Our target is the Activator of Hsp90 ATPase homologue 1/2-like C-terminal domain-containing protein from Alphaproteobacteria.

Here is the target sequence: MSQILNLNLEEFYPHPLERVWQALTDPAAISEWLMPCDFQPVVGHKFTIRGNATENWRGFTHCEVLTLEAPTLMEWLWESTDIEEPTRVSFELQSFQGGTKLSLRHTGTTTRKDIESLSSGWPQKLRQLKELLFNLEC

And here is the starting minibinder: MSKKRIEEIVDFLSEYSDFSREELREMVRELLGSEEFSEEDYELFMDELEETVKMMKKHGMLKEPEDLRKLIKQLVAWIKDKRNQ

Folding the sequences together gives this model.
């Protein structure tokens, strides 16, 4: 049964906007904070995020880079199921006093299980990005 | 900002930094004393402050009082931006 996905998250990073953008869009960094994948920062590039399947996730997600407006906006198509249309996730950065706000918006129509997986997963990944940024600063 | 909230912030910061309570209280009053946060905004501010300070401590990034001053200023600006959305 299809349900409306409308996930909106904000995370604050005490790092310059350009540093956060680099970590968001660097292929090696993405494999660290998100999951192993063959991402490249090129509009139209298709990539697959792979991991261990769970009750709520088949273990892989097909993605396509839709928008890449450095250093503030990146958007992907996101296909986690075999039976629903791809959803859309956006990452938007805004500078605040030398720190950075990240706004994640993930929208579309998908399954209840996919919504549950995304709603719990994205907050964890954004915290991993924060930890990665601190590790790089060392 | 209420005296209770100022002391809650000072209590947290004293647990996660080596700065004296007097030093922390002066900083918090200077940076937040005139701020009026709703309960929702205060909760958001505290959640983000706690998460970030803990991570800074873990990674050895809380070395000088200026590290906390910069963070608090950044968080105040962020909260005010959310209020205007």
């Amino acid at each position: 049964m299809s349900q409306i996905l409308n996930l909106n998250l904000e995370e604050f990073y005490p790092h310059p906007l350009e540093r956060v953008w680099q970590a968001l869009t660097d292929p090696a960094a993405i494999s660290e904070w998100l999951m192993p994948c063959d991402f490249q920062p090129v509009v139209g590039h298709k990539f697959t995020i792979r991991g261990n399947a769970t009750e709520n996730w088949r273990g892989f997600t097909h993605c396509e880079v839709l928008t890449l407006e450095a250093p503030t906006l990146m958007e992907w198509l996101w296909e986690s199921t075999d039976i629903e249309e791809p959803t859309r996730v956006s990452f938007e950065l805004q500078s605040f006093q030398g720190g950075t706000k990240l706004s994640l918006r993930h929208t579309g129509t998908t399954t209840r299980k996919d919504i549950e997986s995304l709603s719990s997963g994205w907050p964890q990944k954004l915290r991993q990005l924060k930890e990665l940024l601190f590790n790089l600063e060392c | 900002m209420s005296k209770k909230r100022i002391e809650e912030i000072v209590d947290f910061l004293s647990e996660y930094s080596d700065f004296s309570r007097e030093e922390l209280r002066e900083m918090v009053r200077e940076l937040l004393g005139s701020e009026e946060f709703s309960e929702e905004d205060y909760e958001l501010f505290m959640d983000e402050l706690e998460e970030t300070v803990k991570m800074m401590k873990k990674h050895g990034m809380l070395k000088e009082p200026e590290d906390l001053r910069k963070l608090i200023k950044q968080l105040v600006a962020w909260i005010k931006d959310k209020r205007n959305q």

The structures and binding effects I describe may be plausible, but all are computed rather than measured.

We begin with L75P, and if I had to sum up its predicted binding, I'd say much worse. The binder's Leu75, in helix 4, rests against the target's Phe12, whereas the proline variant finds no reliable binding position. Proline cannot donate a backbone hydrogen bond, so it probably disrupts the helix. The starting sequence remains our working design.

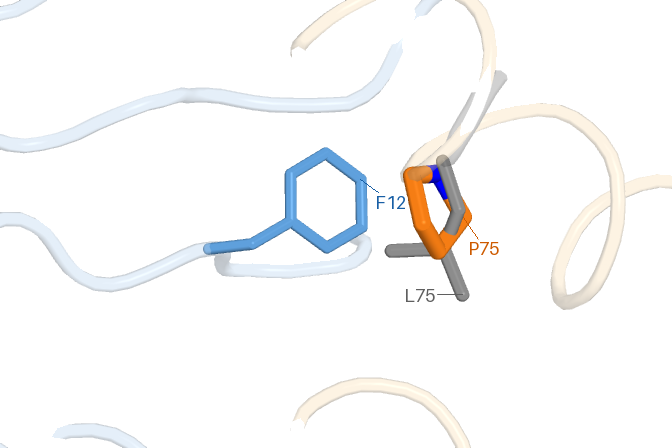
L75P, overlaid on the earlier pose near Phe12, with the old side chain gray, the new one orange and the target's residues blue. Each close-up shows one of several predicted models, with close polar atoms joined by dashes; a bond that most other predictions lack is treated as absent in the text.

Next we evaluate M55Q, and the result is a far looser predicted binder than the working design. Met55, in the binder's helix 3, lies against the target's Lys130, Glu131 and Phe134; with glutamine, the complex becomes uncertain. The side chains are similar in length, but a polar amide presumably suits that aromatic ring and its neighbors' hydrocarbon stems poorly.

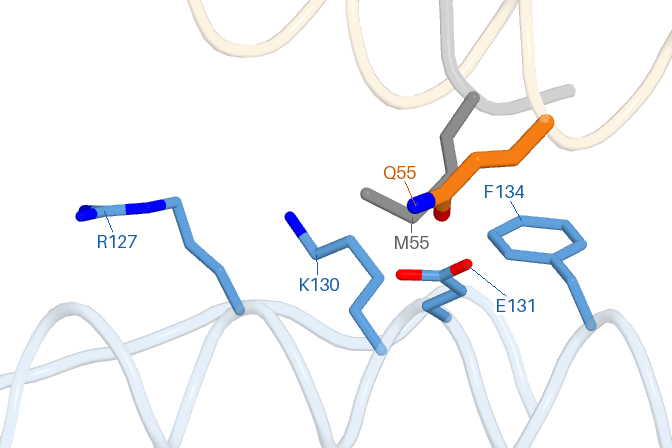
M55Q with the target's Arg127, Lys130, Glu131 and Phe134.

The L75I variant's affinity is estimated to be close to that of the working design. Isoleucine gives up steady contact with the target's Phe12, while the binder's Thr52 picks up the target's Phe134, and its His59 picks up Asn135 and Cys138. So that leucine contact seems dispensable, which supports blaming the backbone for proline's result. We keep leucine.

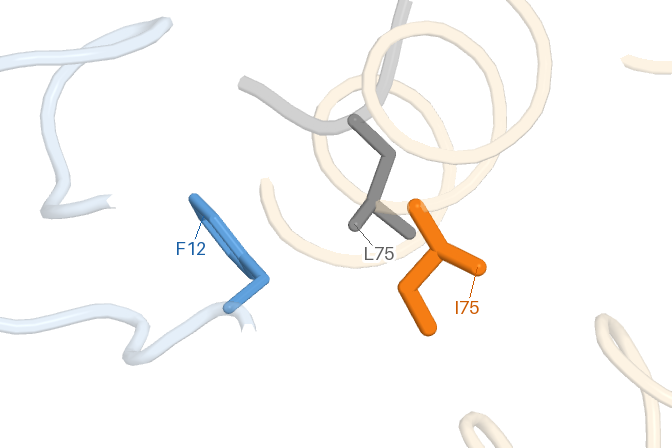
L75I beside the target's Phe12.

In simulations, Q85M is predicted to bind about as favorably as the working design. At the binder's very tip, glutamine and methionine both merely graze the target's Lys101, so there is apparently little to gain or lose. Glutamine stays.

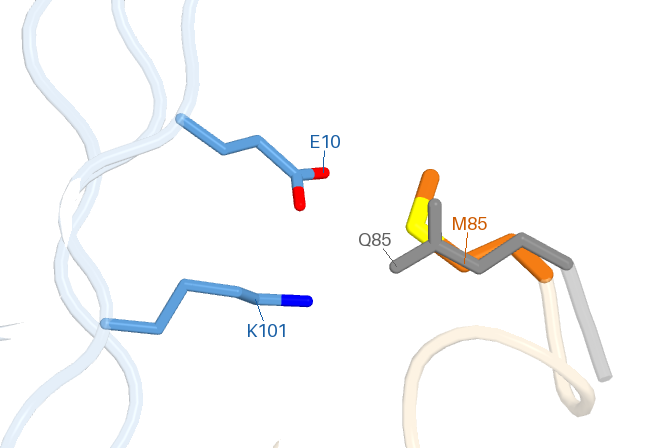
Q85M with the target's Glu10 and Lys101.

My verdict on E48A, as predicted, is much worse. Glu48, in the binder's helix 3, touches the target's Phe12 and forms a salt bridge with Lys130, despite the like charge of Glu11 nearby. With alanine, no dependable complex emerges. I infer that the glutamate's reach and charge are worth more than the repulsion costs.

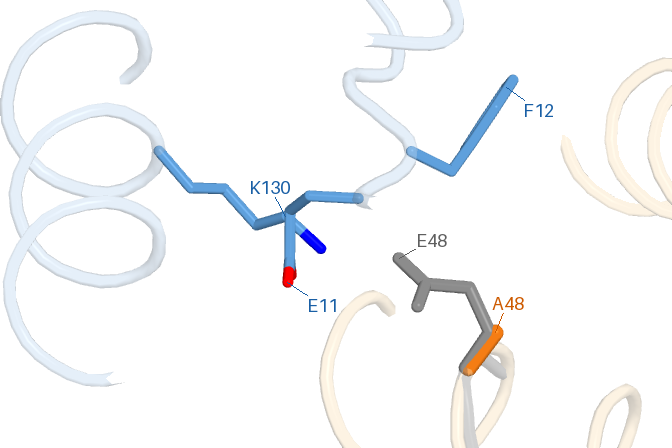
E48A, overlaid on the earlier pose, with the target's Glu11, Phe12 and Lys130.

This round tests L71N, which is modelled as a much looser binder. Leu71, in the binder's helix 4, only brushes the target's Phe12 and Pro14, yet asparagine leaves the docking unresolved. Such light contacts hardly explain that; perhaps the leucine supports the binder's own fold.

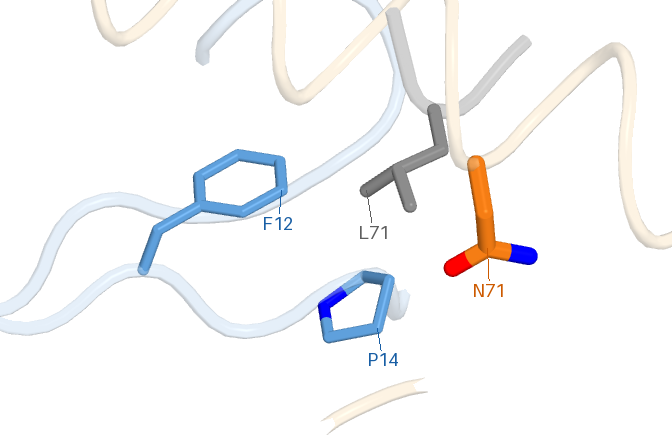
L71N near the target's Phe12 and Pro14.

For K82L, the estimated affinity is far below the working design's. Lys82, in the binder's helix 4, makes a salt bridge with the target's Glu10, and the leucine variant has no convincing bound arrangement. A nonpolar side chain is plausibly a poor neighbor for that acid.

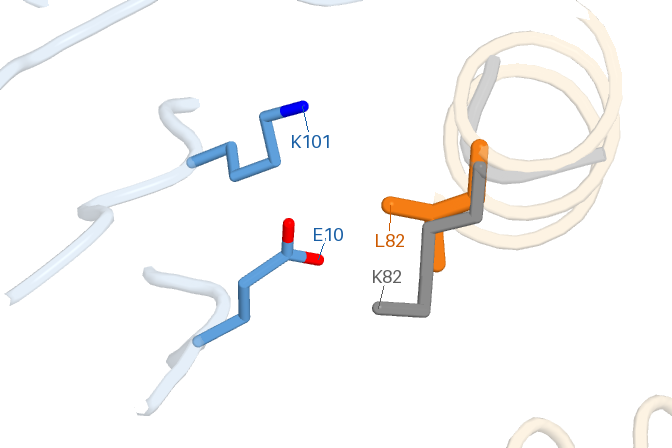
K82L, overlaid on the earlier pose, with the target's Glu10 and Lys101.

In the modelled complex, M61K binds far more favorably and becomes the working design. Met61, in a binder loop, touched the target's Phe134 and Glu137; lysine keeps only Phe134. Elsewhere, the binder's Glu51 gains a salt bridge to the target's Arg127, its Thr52 meets Phe134, and its His59 switches its hydrogen bond from Asn135 to Glu131. The binder also loses Glu48's contact with the target's Phe12 and Lys82's bridge to Glu10, so neither is essential in itself.

Why the improvement? A positive charge may suit the nearby acidic Glu137, but lysine forms no salt bridge there. A better seating of helix 3 is another possibility.

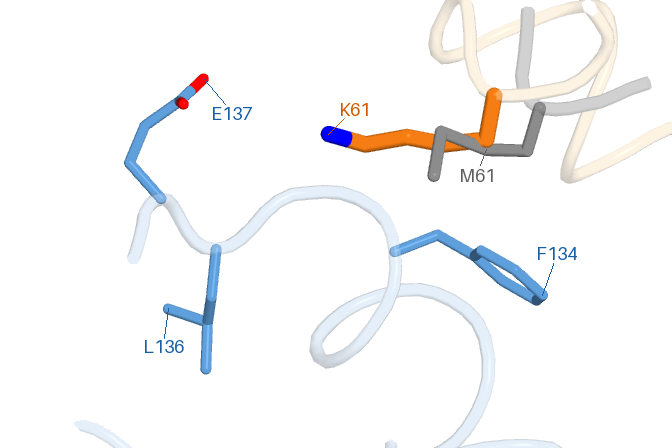
M61K with the target's Phe134, Leu136 and Glu137.

If I had to describe the prediction for Q85I in a word, it'd be neutral. The binder's terminal glutamine now skims the target's Glu10 and Lys101, and isoleucine makes no lasting contact. As with methionine, the tip seems indifferent, and we leave it alone.

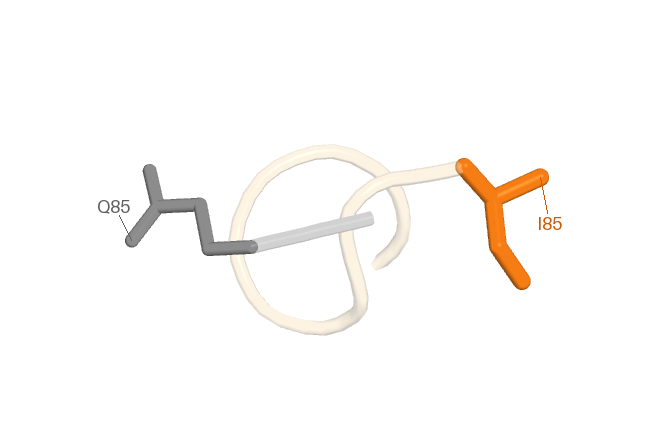
Q85I, with the old binder overlaid on the new pose and no target residue close enough to draw.

Now we evaluate Q74Y, and get a much looser predicted binder. Gln74, in the binder's helix 4, sits against the target's Phe12 and Gln97 and hydrogen-bonds to the Gln97 backbone. Tyrosine retains the packing and adds Pro14 and Gly99, but loses the hydrogen bond. The binder's Lys82 regains the target's Glu10, while its Trp78 leaves Glu11. Extra surface apparently cannot replace a well-placed amide.

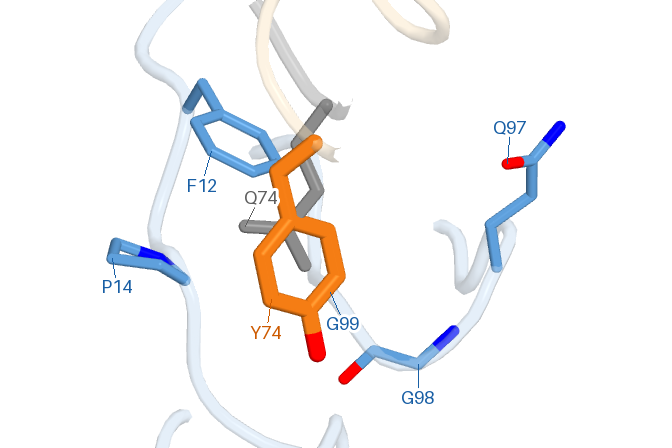
Q74Y with the target's Phe12, Pro14, Gln97, Gly98 and Gly99.

The affinity of Q74I is also estimated to be much lower. Isoleucine touches only the target's Phe12, abandoning Gln97 altogether. The binder's Leu71 gains Phe12, and its Lys82 and Trp78 shift as they did with tyrosine. This branched, nonpolar side chain offers the loop backbone no partner, which probably contributes.

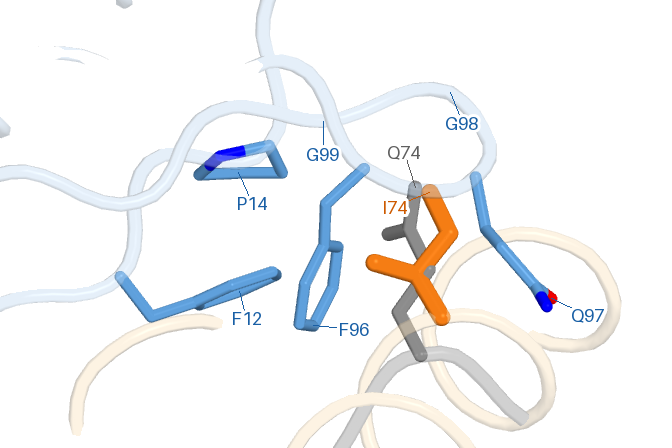
Q74I with the target's Phe12, Pro14 and the stretch from Phe96 to Gly99.

In simulations, Q74R is predicted to bind far less favorably than the working design. Yet arginine keeps the target's Phe12 and Gln97, reaches Gly98, and hydrogen-bonds to the backbones of Pro14, Gln97 and Gly98. The binder's His59 trades packing on the target's Asn135 for a hydrogen bond, and the Lys82 and Trp78 shifts recur.

So hydrogen bonding alone isn't the explanation. All three replacements cost the binder's Trp78 its contact with the target's Glu11, suggesting that glutamine's particular size and shape let helix 4 sit properly. Gln74 stays.

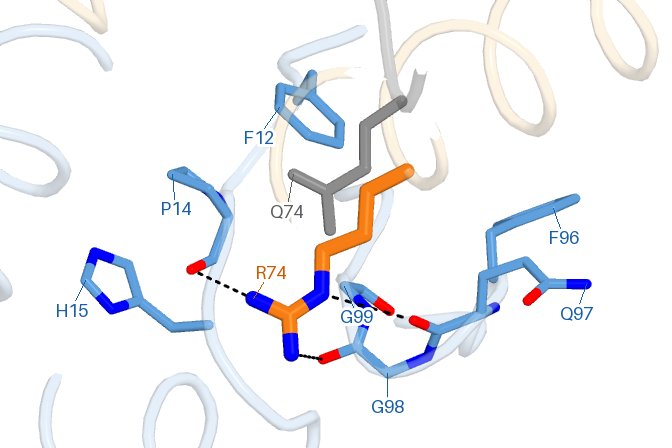
Q74R with the target's Phe12, Pro14, His15 and the stretch from Phe96 to Gly99.

I'd sum up the computed outcome of H59I as much worse. His59, in the binder's helix 3, hydrogen-bonds to the target's Glu131 and nestles against it, Phe134 and Asn135. Isoleucine holds only Phe134. The binder's Glu51 also loses the target's Arg127 and its Trp78 loses Glu11, though Lys82 recovers Glu10. This partly polar site seems to want a side chain that can both pack and hydrogen-bond.

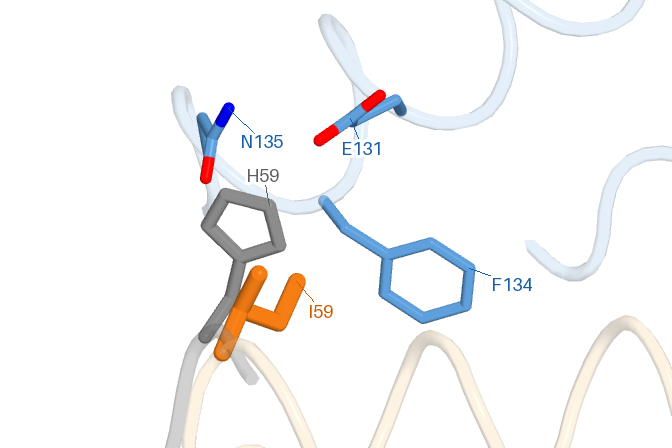
H59I with the target's Glu131, Phe134 and Asn135.

Up for evaluation next is L71Q, a far looser binder in the model. Glutamine makes firmer contact with the target's Pro14 than leucine did, and the binder's His59 adds a hydrogen bond to the target's Asn135. Those gains don't explain the loss. Since asparagine fared badly too, I suspect this position needs hydrophobic bulk to support the binder's helices.

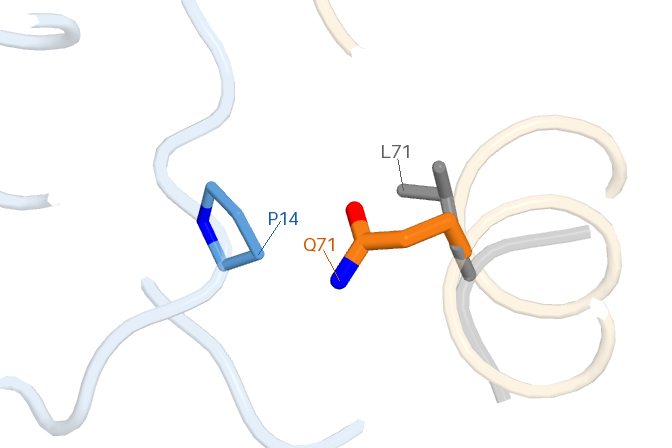
L71Q beside the target's Pro14.

The D81Y variant's estimated affinity is higher, and we carry it forward alongside M61K. Asp81, in the binder's helix 4, touched the target's Phe96 and formed a salt bridge with Lys101, but sat near the like-charged Glu10. Tyrosine lies against all three and hydrogen-bonds to Glu10 and Lys101, while the binder's Lys82 regains its bridge to Glu10. Relieving the repulsion and adding a ring probably outweigh the lost ion pair, since a hydroxyl can partner either charge.

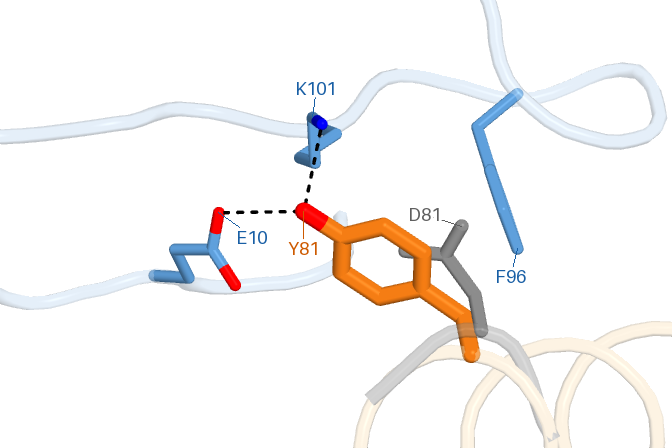
D81Y with the target's Glu10, Phe96 and Lys101.

L44Y is predicted to bind less favorably than this new working design. Neither residue, in the binder's helix 3, makes sustained contact with the target. But the binder's Glu51 loses its bridge to the target's Lys130, and its His59 lets go of Glu131. The larger ring may disturb the helix from a distance, so we retain leucine.

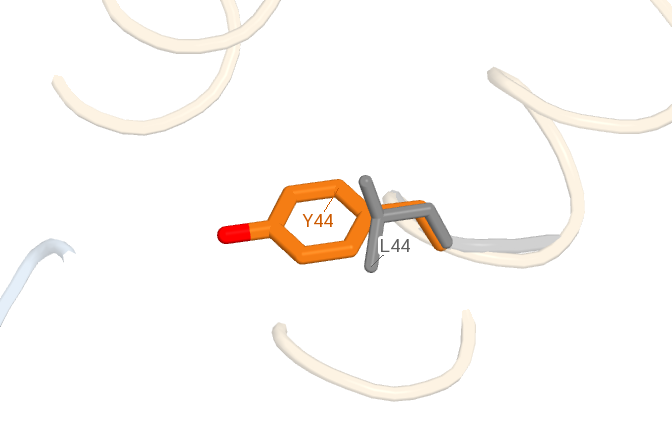
L44Y, with the old binder overlaid on the new pose and no target residue near enough to show.

For Y16H, my one-word summary of the prediction is neutral. Neither tyrosine nor histidine, in the binder's helix 1, steadily engages the target, and the fold seems to accept either ring. Tyrosine stays.

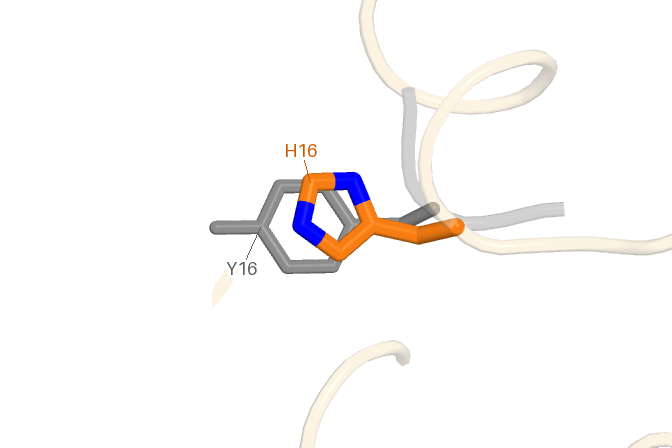
Y16H, with no target residue close enough to draw.

We then evaluate E64S, which is predicted to bind about as tightly as the working design. This binder loop position has no persistent target contact with either residue, so its charge appears unimportant. We keep glutamate.

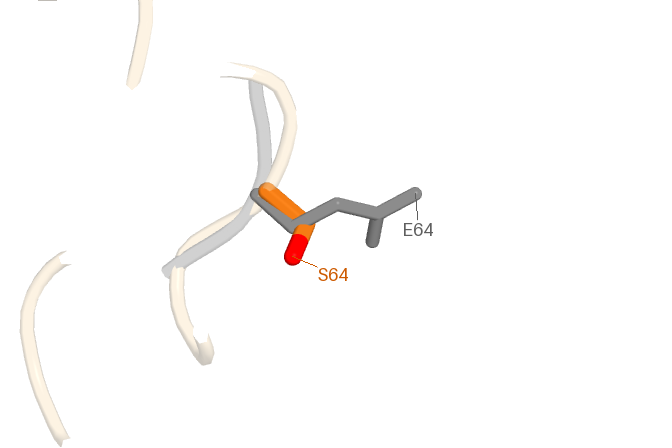
E64S, with no target residue near enough to show.

The estimated affinity of R29E is close to the working design's. The mutation reverses a charge in the binder's helix 2, but neither side chain holds on to the target, which likely explains the indifference. Arginine remains.

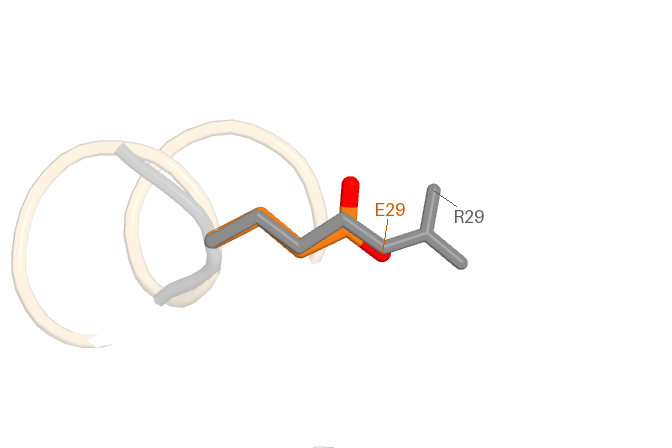
R29E, with no target residue within drawing range.

The best design overall is therefore M61K/D81Y, with a confidently modelled interface and predicted binding far better than at the start.

Here is its sequence: MSKKRIEEIVDFLSEYSDFSREELREMVRELLGSEEFSEEDYELFMDELEETVKMMKKHGKLKEPEDLRKLIKQLVAWIKYKRNQ

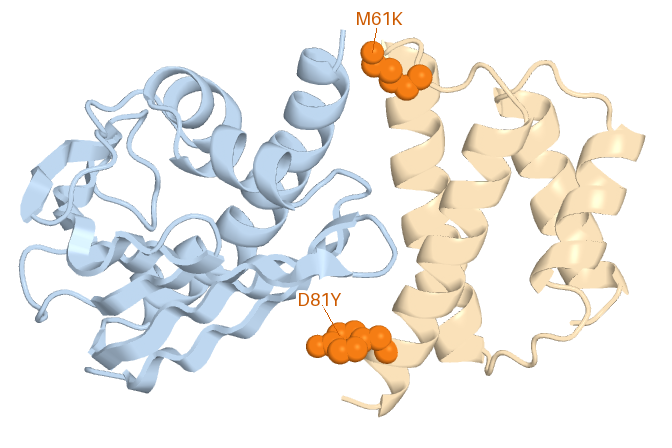
The whole final complex, with the target pale blue, the binder pale orange and the M61K/D81Y side chains as orange spheres.

So what does this target want? Along its helix, the predictions favor covering Phe134 with the binder's Thr52, Met55, Met56, His59 and Lys61, keeping position 55 nonpolar and position 59 able to hydrogen-bond. Lys61 also touches the target's Glu137 in the final model. Complementary charges border that patch: the binder's Glu48 and Glu51 pair with the target's Lys130, Glu51 also with Arg127, and the binder's Lys58 with Glu131.

On the target's strands and adjoining loop, the predictions favor the binder's Gln74 against the Gln97 backbone, with Leu75, Ala77 and Trp78 covering Phe12 and Phe96. They also favor a hydrogen-bonding aromatic, Tyr81, between the target's Glu10 and Lys101, with the binder's Lys82 nearby.

They argue against proline in helix 4, polar amides at binder positions 55 and 71, stripping the charge from 48 or 82, tyrosine at 44, and replacing Gln74 merely to add contacts. The mutations tried at 16, 29, 64 and 85 make little predicted difference.